# Nanobody mutations against a FeoA-like protein

The target is a ferrous iron transporter FeoA-like domain-containing protein from Bacteroidota.

Target sequence: MSVADAKTIRLSELPTGTRAVIKEHEQTDFKLTLMEMGCIPGEPVWIEMIAPMGDPMAIQIAGYYLSIRKQDAESIWVEVTPNYPNP

Starting nanobody, numbered sequentially rather than by an antibody scheme: DVQLVESGGGLVQAGGSLGLSCAASGTDVSNYIAGWYRQAPGKQREMVATSWPDGSTNYADSAKGRFTISRDNAKNTVYLQMNSLKPEDTAVYYCNYLNAGYLTPGPSYWGQGTQVTVSS

Modelled complex:
Amino acid sequence: MSVADAKTIRLSELPTGTRAVIKEHEQTDFKLTLMEMGCIPGEPVWIEMIAPMGDPMAIQIAGYYLSIRKQDAESIWVEVTPNYPNP
Amino acid sequence: DVQLVESGGGLVQAGGSLGLSCAASGTDVSNYIAGWYRQAPGKQREMVATSWPDGSTNYADSAKGRFTISRDNAKNTVYLQMNSLKPEDTAVYYCNYLNAGYLTPGPSYWGQGTQVTVSS
């Protein structure tokens, strides 16, 4: 049975608390730094908090919390995880 | 070492009000992002409100206009005033402090949770 179509969106568009996986990065001057911090393809990610002005964002990535700019999140494509029951 | 003590939960009638507090000890959390989250049975944890070190606040759509987050850095405490409560607000409420610098991993501290039950 096919899983519902995976939705690929920018990380900046991911609703807070929605689970996703990193798919790819746009080419930017800060791409390598983001990948060094654990934002690599296949890694689970979600947004924990967003500042009221929309910047910065606190994300859960690679087992820890990391604050990133909105422009960082705009450069990252994620695949929304299919809807599974939470434990 | 670091402890968060939540209080203020309980049973309240729909339309009523309840104030939650979360006192931190063991570290100064003035520069942390403070947040209130909730989780109802069978649902994912969701953000309710956040308070940022610059004094700004953010609210989930379900909380806007009814809930107010505030903090008192002298008491190392964050508050959530909940008004016009609905049965849908029934959940365990958790406080959280997150010390995350830009591209710098930081600790996160969570309280044990306090039950809020809103009867119709």

All structures and effects on binding described here are computed, and none has been tested by experiment.

## CDR2 and the middle of CDR3

The first design has methionine in place of Asn58 in CDR2 and tyrosine in place of Leu103 in CDR3. Asn58 rests against target Pro52, while Leu103 shares a backbone hydrogen bond with target Ser67.

The pair is predicted to boost binding and becomes the working design. Met58 keeps the proline contact. Tyr103 keeps the backbone bond, reaches the target's helical residues Phe30, Thr33 and Leu34, and hydrogen-bonds to target Asp72, which binder Tyr102 ceases to do. A ring with a polar tip plausibly suits this partly nonpolar, partly acidic patch, though neither mutation is tested alone.

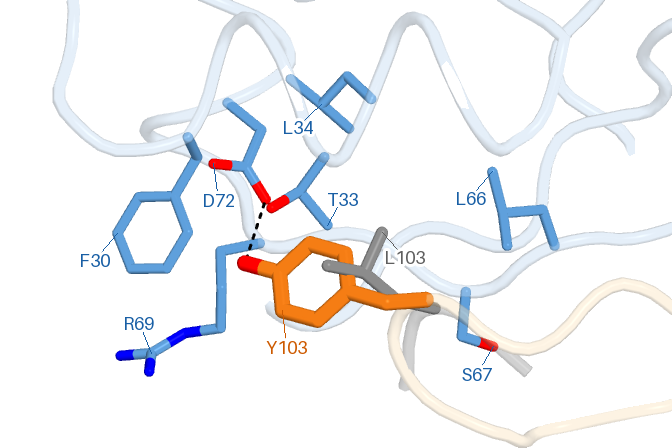
Tyrosine (orange) in place of Leu103 (gray), with target residues in blue, including Phe30, Thr33, Leu34, Ser67 and Asp72. These views use one predicted model apiece and draw its polar contacts as dashes; the text counts only contacts that most of the models share.

Next come histidine in place of Thr50 and tyrosine in place of Trp52, both in CDR2. Thr50 touches target Met49, and Trp52 spans the target from Met49 to Pro52. The result is a large predicted loss, and the nanobody cannot be placed reliably. Tyrosine may cover this nonpolar stretch less fully, or histidine may fit poorly beside the methionine.

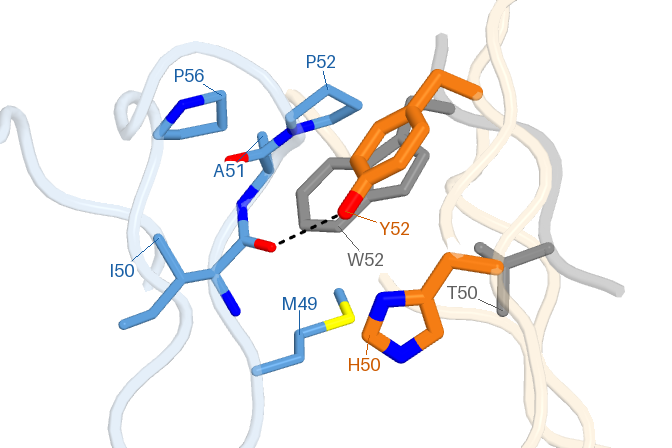
Histidine in place of Thr50 and tyrosine in place of Trp52, beside target Met49, Ile50, Ala51, Pro52 and Pro56.

Threonine in place of Tyr103 changes the residue that meets target Phe30, Thr33, Leu34 and Asp72. This design comes out far behind in the prediction, with no dependable binding geometry. Threonine also has a hydroxyl, so the tyrosine's value probably lies in its reach and broad ring.

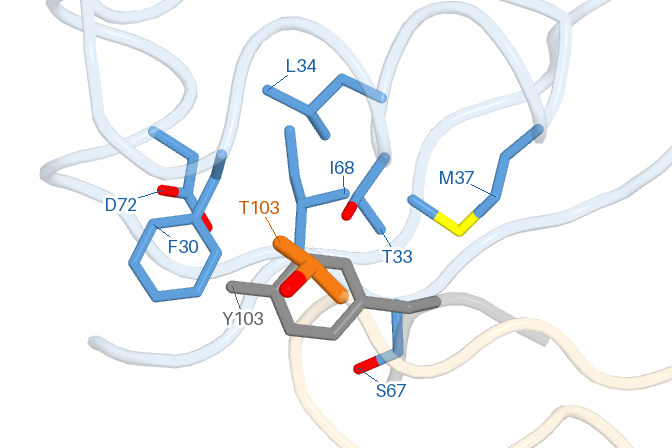
Threonine in place of Tyr103, with target Phe30, Thr33, Leu34, Met37 and Asp72.

## Around target Tyr65 and Met49

Lysine in place of Gly106 adds a long, charged side chain where the CDR3 backbone hydrogen-bonds to the backbone of target Tyr65. It is predicted to diminish binding. The modeled complex is too uncertain to show new contacts, but such closely paired backbones may leave little room for a side chain.

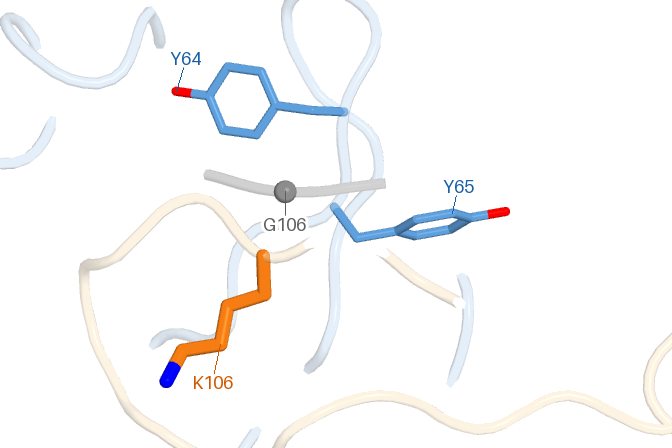
Lysine in place of Gly106, next to target Tyr64 and Tyr65.

Another design combines isoleucine in place of Thr50 with alanine in place of Leu98. Thr50 contacts target Met49, and Leu98, in CDR3, lies against target Glu48, Met49 and Tyr65. The combination is predicted to be strongly deleterious, and no clear arrangement of the complex emerges. Shortening the leucine may open a gap over the target's strands, although crowding by isoleucine could also contribute.

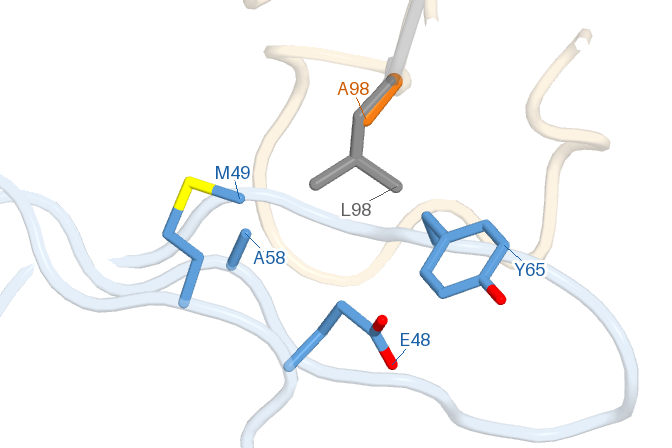
Alanine in place of Leu98, overlaid on the working design's pose, with target Glu48, Met49, Ala58 and Tyr65.

Isoleucine in place of Gly106 puts a branched, nonpolar group at the backbone link to target Tyr65. A large predicted loss follows, leaving the nanobody's position unresolved. Since isoleucine is uncharged, the difficulty at this position seems to extend beyond lysine's charge to bulk or backbone shape.

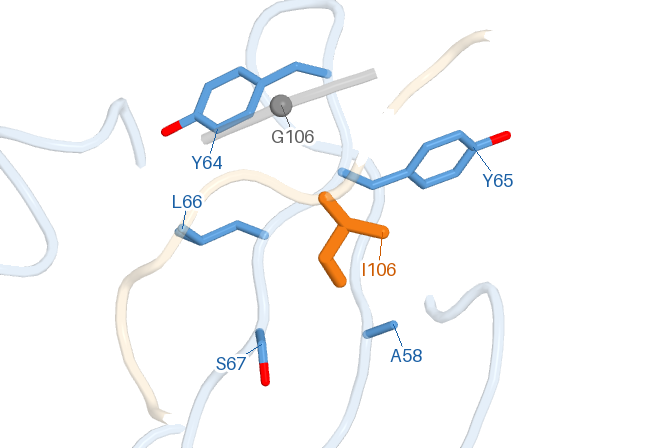
Isoleucine in place of Gly106, with target Ala58 and the strand from Tyr64 to Ser67.

Methionine in place of Trp52 is paired with phenylalanine in place of Asn99. The tryptophan covers target Met49 through Pro52, and Asn99, in CDR3, hydrogen-bonds to the backbone of target Tyr65. The design comes out behind in the prediction and yields no trustworthy contacts. Methionine lacks the flat face of tryptophan, and phenylalanine's side chain cannot hydrogen-bond as asparagine's can, so either may be responsible.

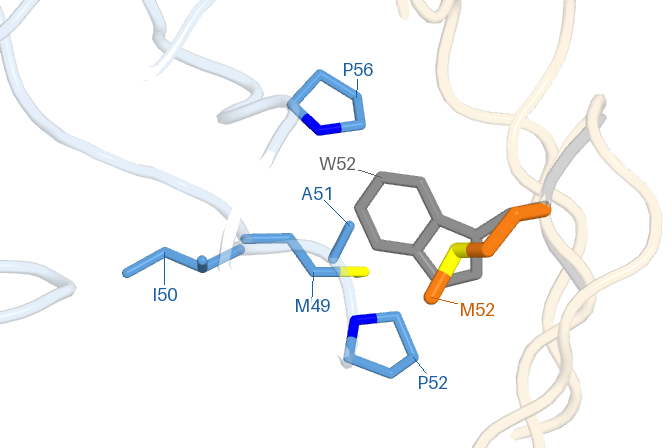
Methionine in place of Trp52, overlaid on the working design's pose, with target Met49 through Pro52 and Pro56.

Alanine in place of Gly106 adds just a methyl group to the residue paired with target Tyr65. This is predicted to diminish binding, and the binding mode is again uncertain. A penalty for so small an addition suggests very limited space, or a backbone conformation that glycine adopts most easily.

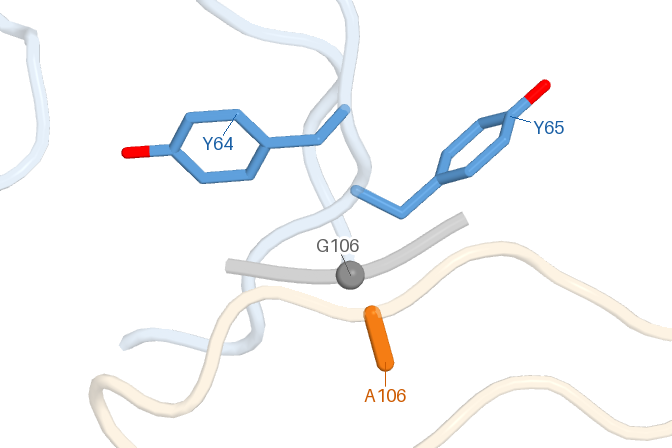
Alanine in place of Gly106, beside target Tyr64 and Tyr65.

In CDR1, glycine in place of Ile33 removes a side chain that only grazes target Met49 and Ala58. The outcome is a predicted loss, without a well-defined complex. Those light contacts hardly explain it. The side chain may support neighboring binder residues, or glycine may loosen the local backbone.

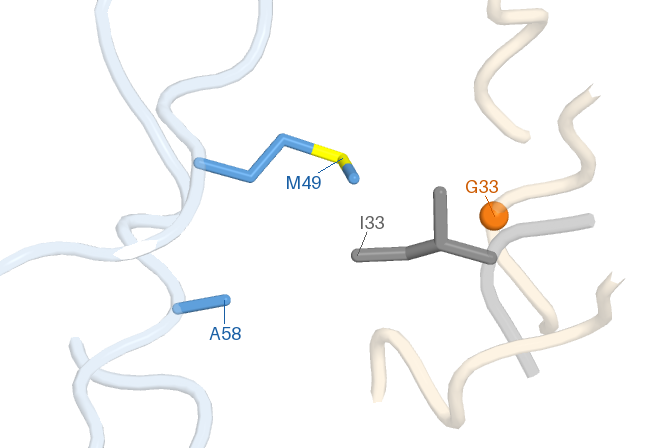
Glycine in place of Ile33, near target Met49 and Ala58.

Arginine in place of Gly106 brings a long side chain with a broad, positive tip to the backbone pairing with target Tyr65. It is predicted to be strongly deleterious. No reliable placement is available to inspect, but the result fits the idea that this position accommodates side chains poorly.

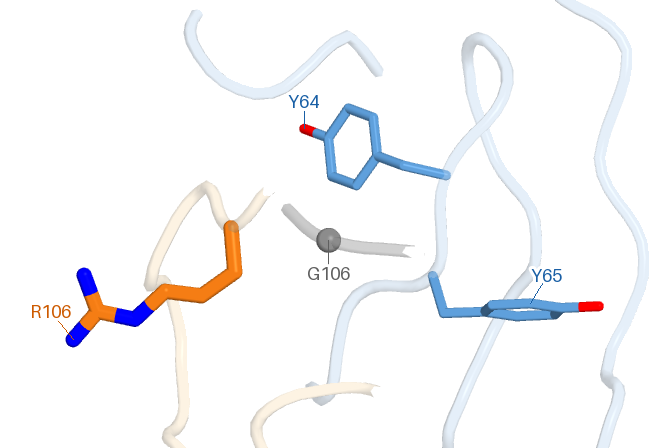
Arginine in place of Gly106, with target Tyr64 and Tyr65.

## CDR3 along the target's strands

The next design carries leucine in place of Asn99 and arginine in place of Tyr102. Asn99 bonds to the backbone of target Tyr65, while Tyr102 sits against target Pro56, Ser67, Ile68 and Arg69. Together they give a large predicted loss and an ill-defined interface. Leucine has no polar group to offer, and the new arginine may be repelled by target Arg69, but the two effects cannot be separated.

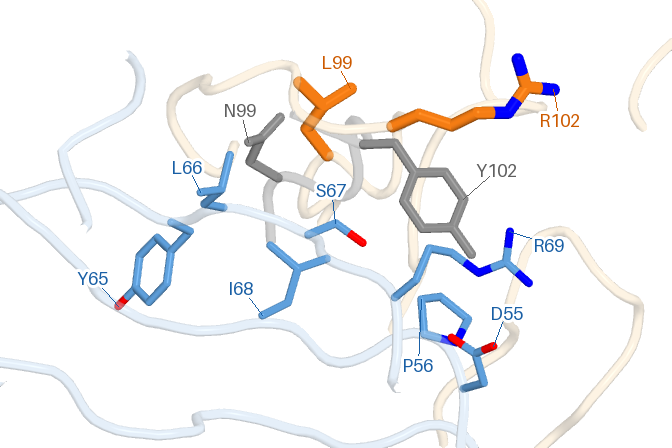
Leucine in place of Asn99 and arginine in place of Tyr102, with target Asp55, Pro56 and Tyr65 through Arg69.

Tyrosine in place of Ser108 enlarges a CDR3 residue that touches target Tyr65. The mutation is predicted to boost binding greatly and joins Met58 and Tyr103 in the working design.

Tyr108 keeps that contact, extends to target Glu48 and Met49, and hydrogen-bonds to the glutamate. The ring likely covers surface that serine cannot, while carrying a hydroxyl out to the carboxylate. The loop's other contacts shift too. Binder Asn99 trades its bond to target Tyr65 for one from its own backbone to target Ser67, binder Ala100 and Gly101 lose their bonds to that serine, and binder Tyr102 gains contact with target Asp55.

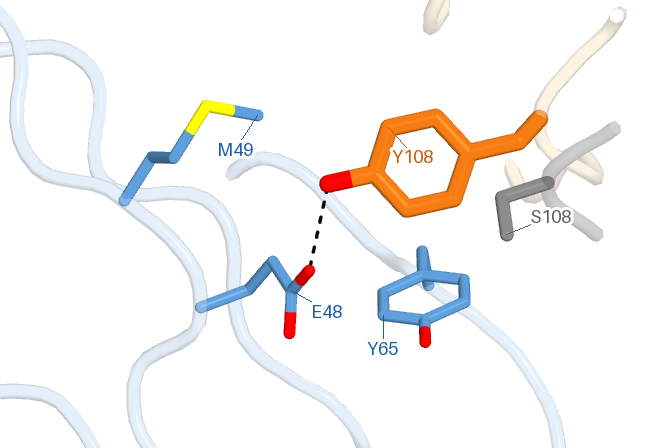
Tyrosine in place of Ser108, with target Glu48, Met49 and Tyr65.

Histidine in place of Gly101 comes with valine in place of Tyr103. Gly101 just brushes target Ser67, whereas Tyr103 bonds to target Ser67 and Asp72 and contacts Phe30, Thr33, Leu34 and Ile68. This design falls far behind in the prediction, with no settled orientation on the target. As with threonine, a short side chain probably cannot span the helical patch, though histidine may add strain of its own.

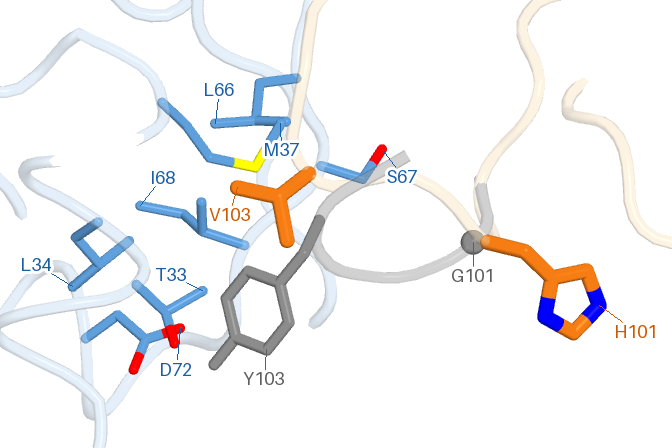
Histidine in place of Gly101 and valine in place of Tyr103, overlaid on the working design's pose, with target Thr33, Leu34, Ser67, Ile68 and Asp72.

Arginine in place of Thr57, in CDR2, accompanies threonine in place of Gly106. Thr57 makes glancing contact with target Pro52, and Gly106 pairs with the backbone of target Tyr65. The two are predicted to be deleterious.

Arg57 finds no consistent partner, while Thr106 retains the backbone bond. Binder Leu98 gains contact with target Met49, but binder Tyr108 leaves target Glu48 and Met49 and bonds to target Gln60 instead. A side chain at position 106 can therefore coexist with the pairing, perhaps at the cost of displacing the nearby loop. The arginine's share is unknown.

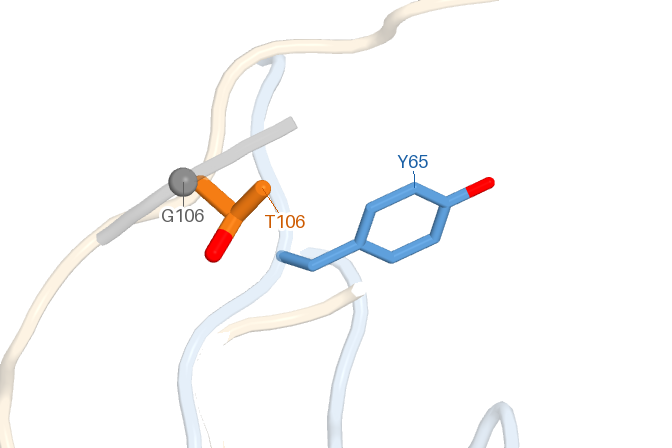
Threonine in place of Gly106, beside target Tyr65.

Aspartate in place of Asn99 adds a negative charge, with little change of shape, to a residue whose backbone bonds to target Ser67. The predicted loss is large. That bond survives, but binder Pro105 loses contact with target Leu66, and binder Tyr108 loses both its packing and its hydrogen bond with target Glu48. The contacts at position 99 do not explain the result, and the charge may act indirectly by unsettling CDR3.

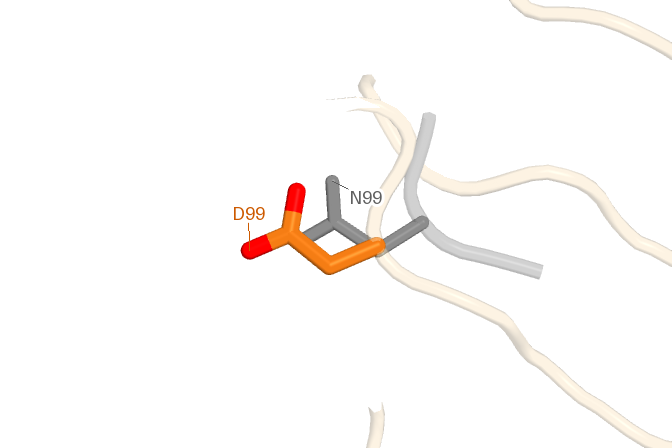
Aspartate in place of Asn99, with no target residue near enough to be drawn.

## CDR1 and the CDR3 flank

Valine in place of Ile33 is combined with lysine in place of Pro107. In the working design, Ile33 leans on target Met49, and Pro107 has no persistent contact with the target. The pair brings a predicted gain, and both mutations are carried forward.

Val33 still meets the methionine, Lys107 lightly touches target Tyr65, and binder Pro105 loses its contact with target Leu66. These changes offer no clear explanation. Valine may fit more comfortably, or replacing proline may relax the backbone between binder Gly106 and Tyr108.

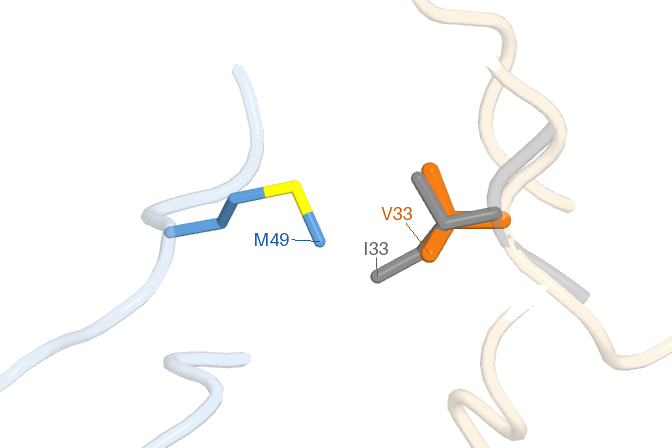
Valine in place of Ile33, next to target Met49.

## The whole interface

This last design is the best overall and comes out far ahead of the starting nanobody in the prediction, with a confidently modeled interface. It carries Val33, Met58, Tyr103, Lys107 and Tyr108.

Final sequence: DVQLVESGGGLVQAGGSLGLSCAASGTDVSNYVAGWYRQAPGKQREMVATSWPDGSTMYADSAKGRFTISRDNAKNTVYLQMNSLKPEDTAVYYCNYLNAGYYTPGKYYWGQGTQVTVSS

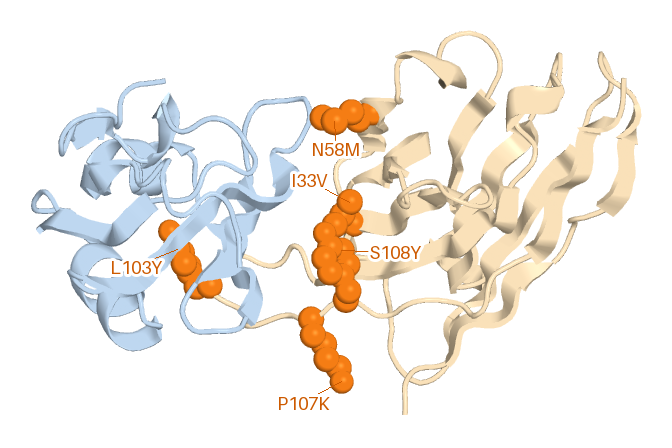
The final complex, with the target pale blue, the binder pale orange and side chains that differ from the start as orange spheres.

The predictions favor a CDR3 that pairs its backbone with target Tyr65 and Ser67 and lays tyrosines over nearby surfaces where nonpolar residues adjoin an acid. Binder Tyr108, the only gain isolated by a single mutation, covers target Met49 and Tyr65 and bonds to Glu48. Binder Tyr103 covers target Phe30, Thr33, Leu34 and Ile68 and bonds to Asp72. In the final model, binder Tyr102 lies against target Pro56, Ile68 and Arg69 and bonds to Asp55.

Over target Met49 through Pro52, the favored designs present a largely nonpolar face: Trp52, Leu98 and Met58, with valine or isoleucine at binder position 33. The evidence for the first three is less direct, because each is changed only alongside another mutation.

The predictions also favor keeping binder Gly106 and the neutral, polar Asn99. They argue against adding a side chain at position 106, a negative charge at 99, a short side chain at 103 or glycine at 33. On the evidence of paired mutations, arginine at 102 and smaller residues at 52 or 98 are also best avoided.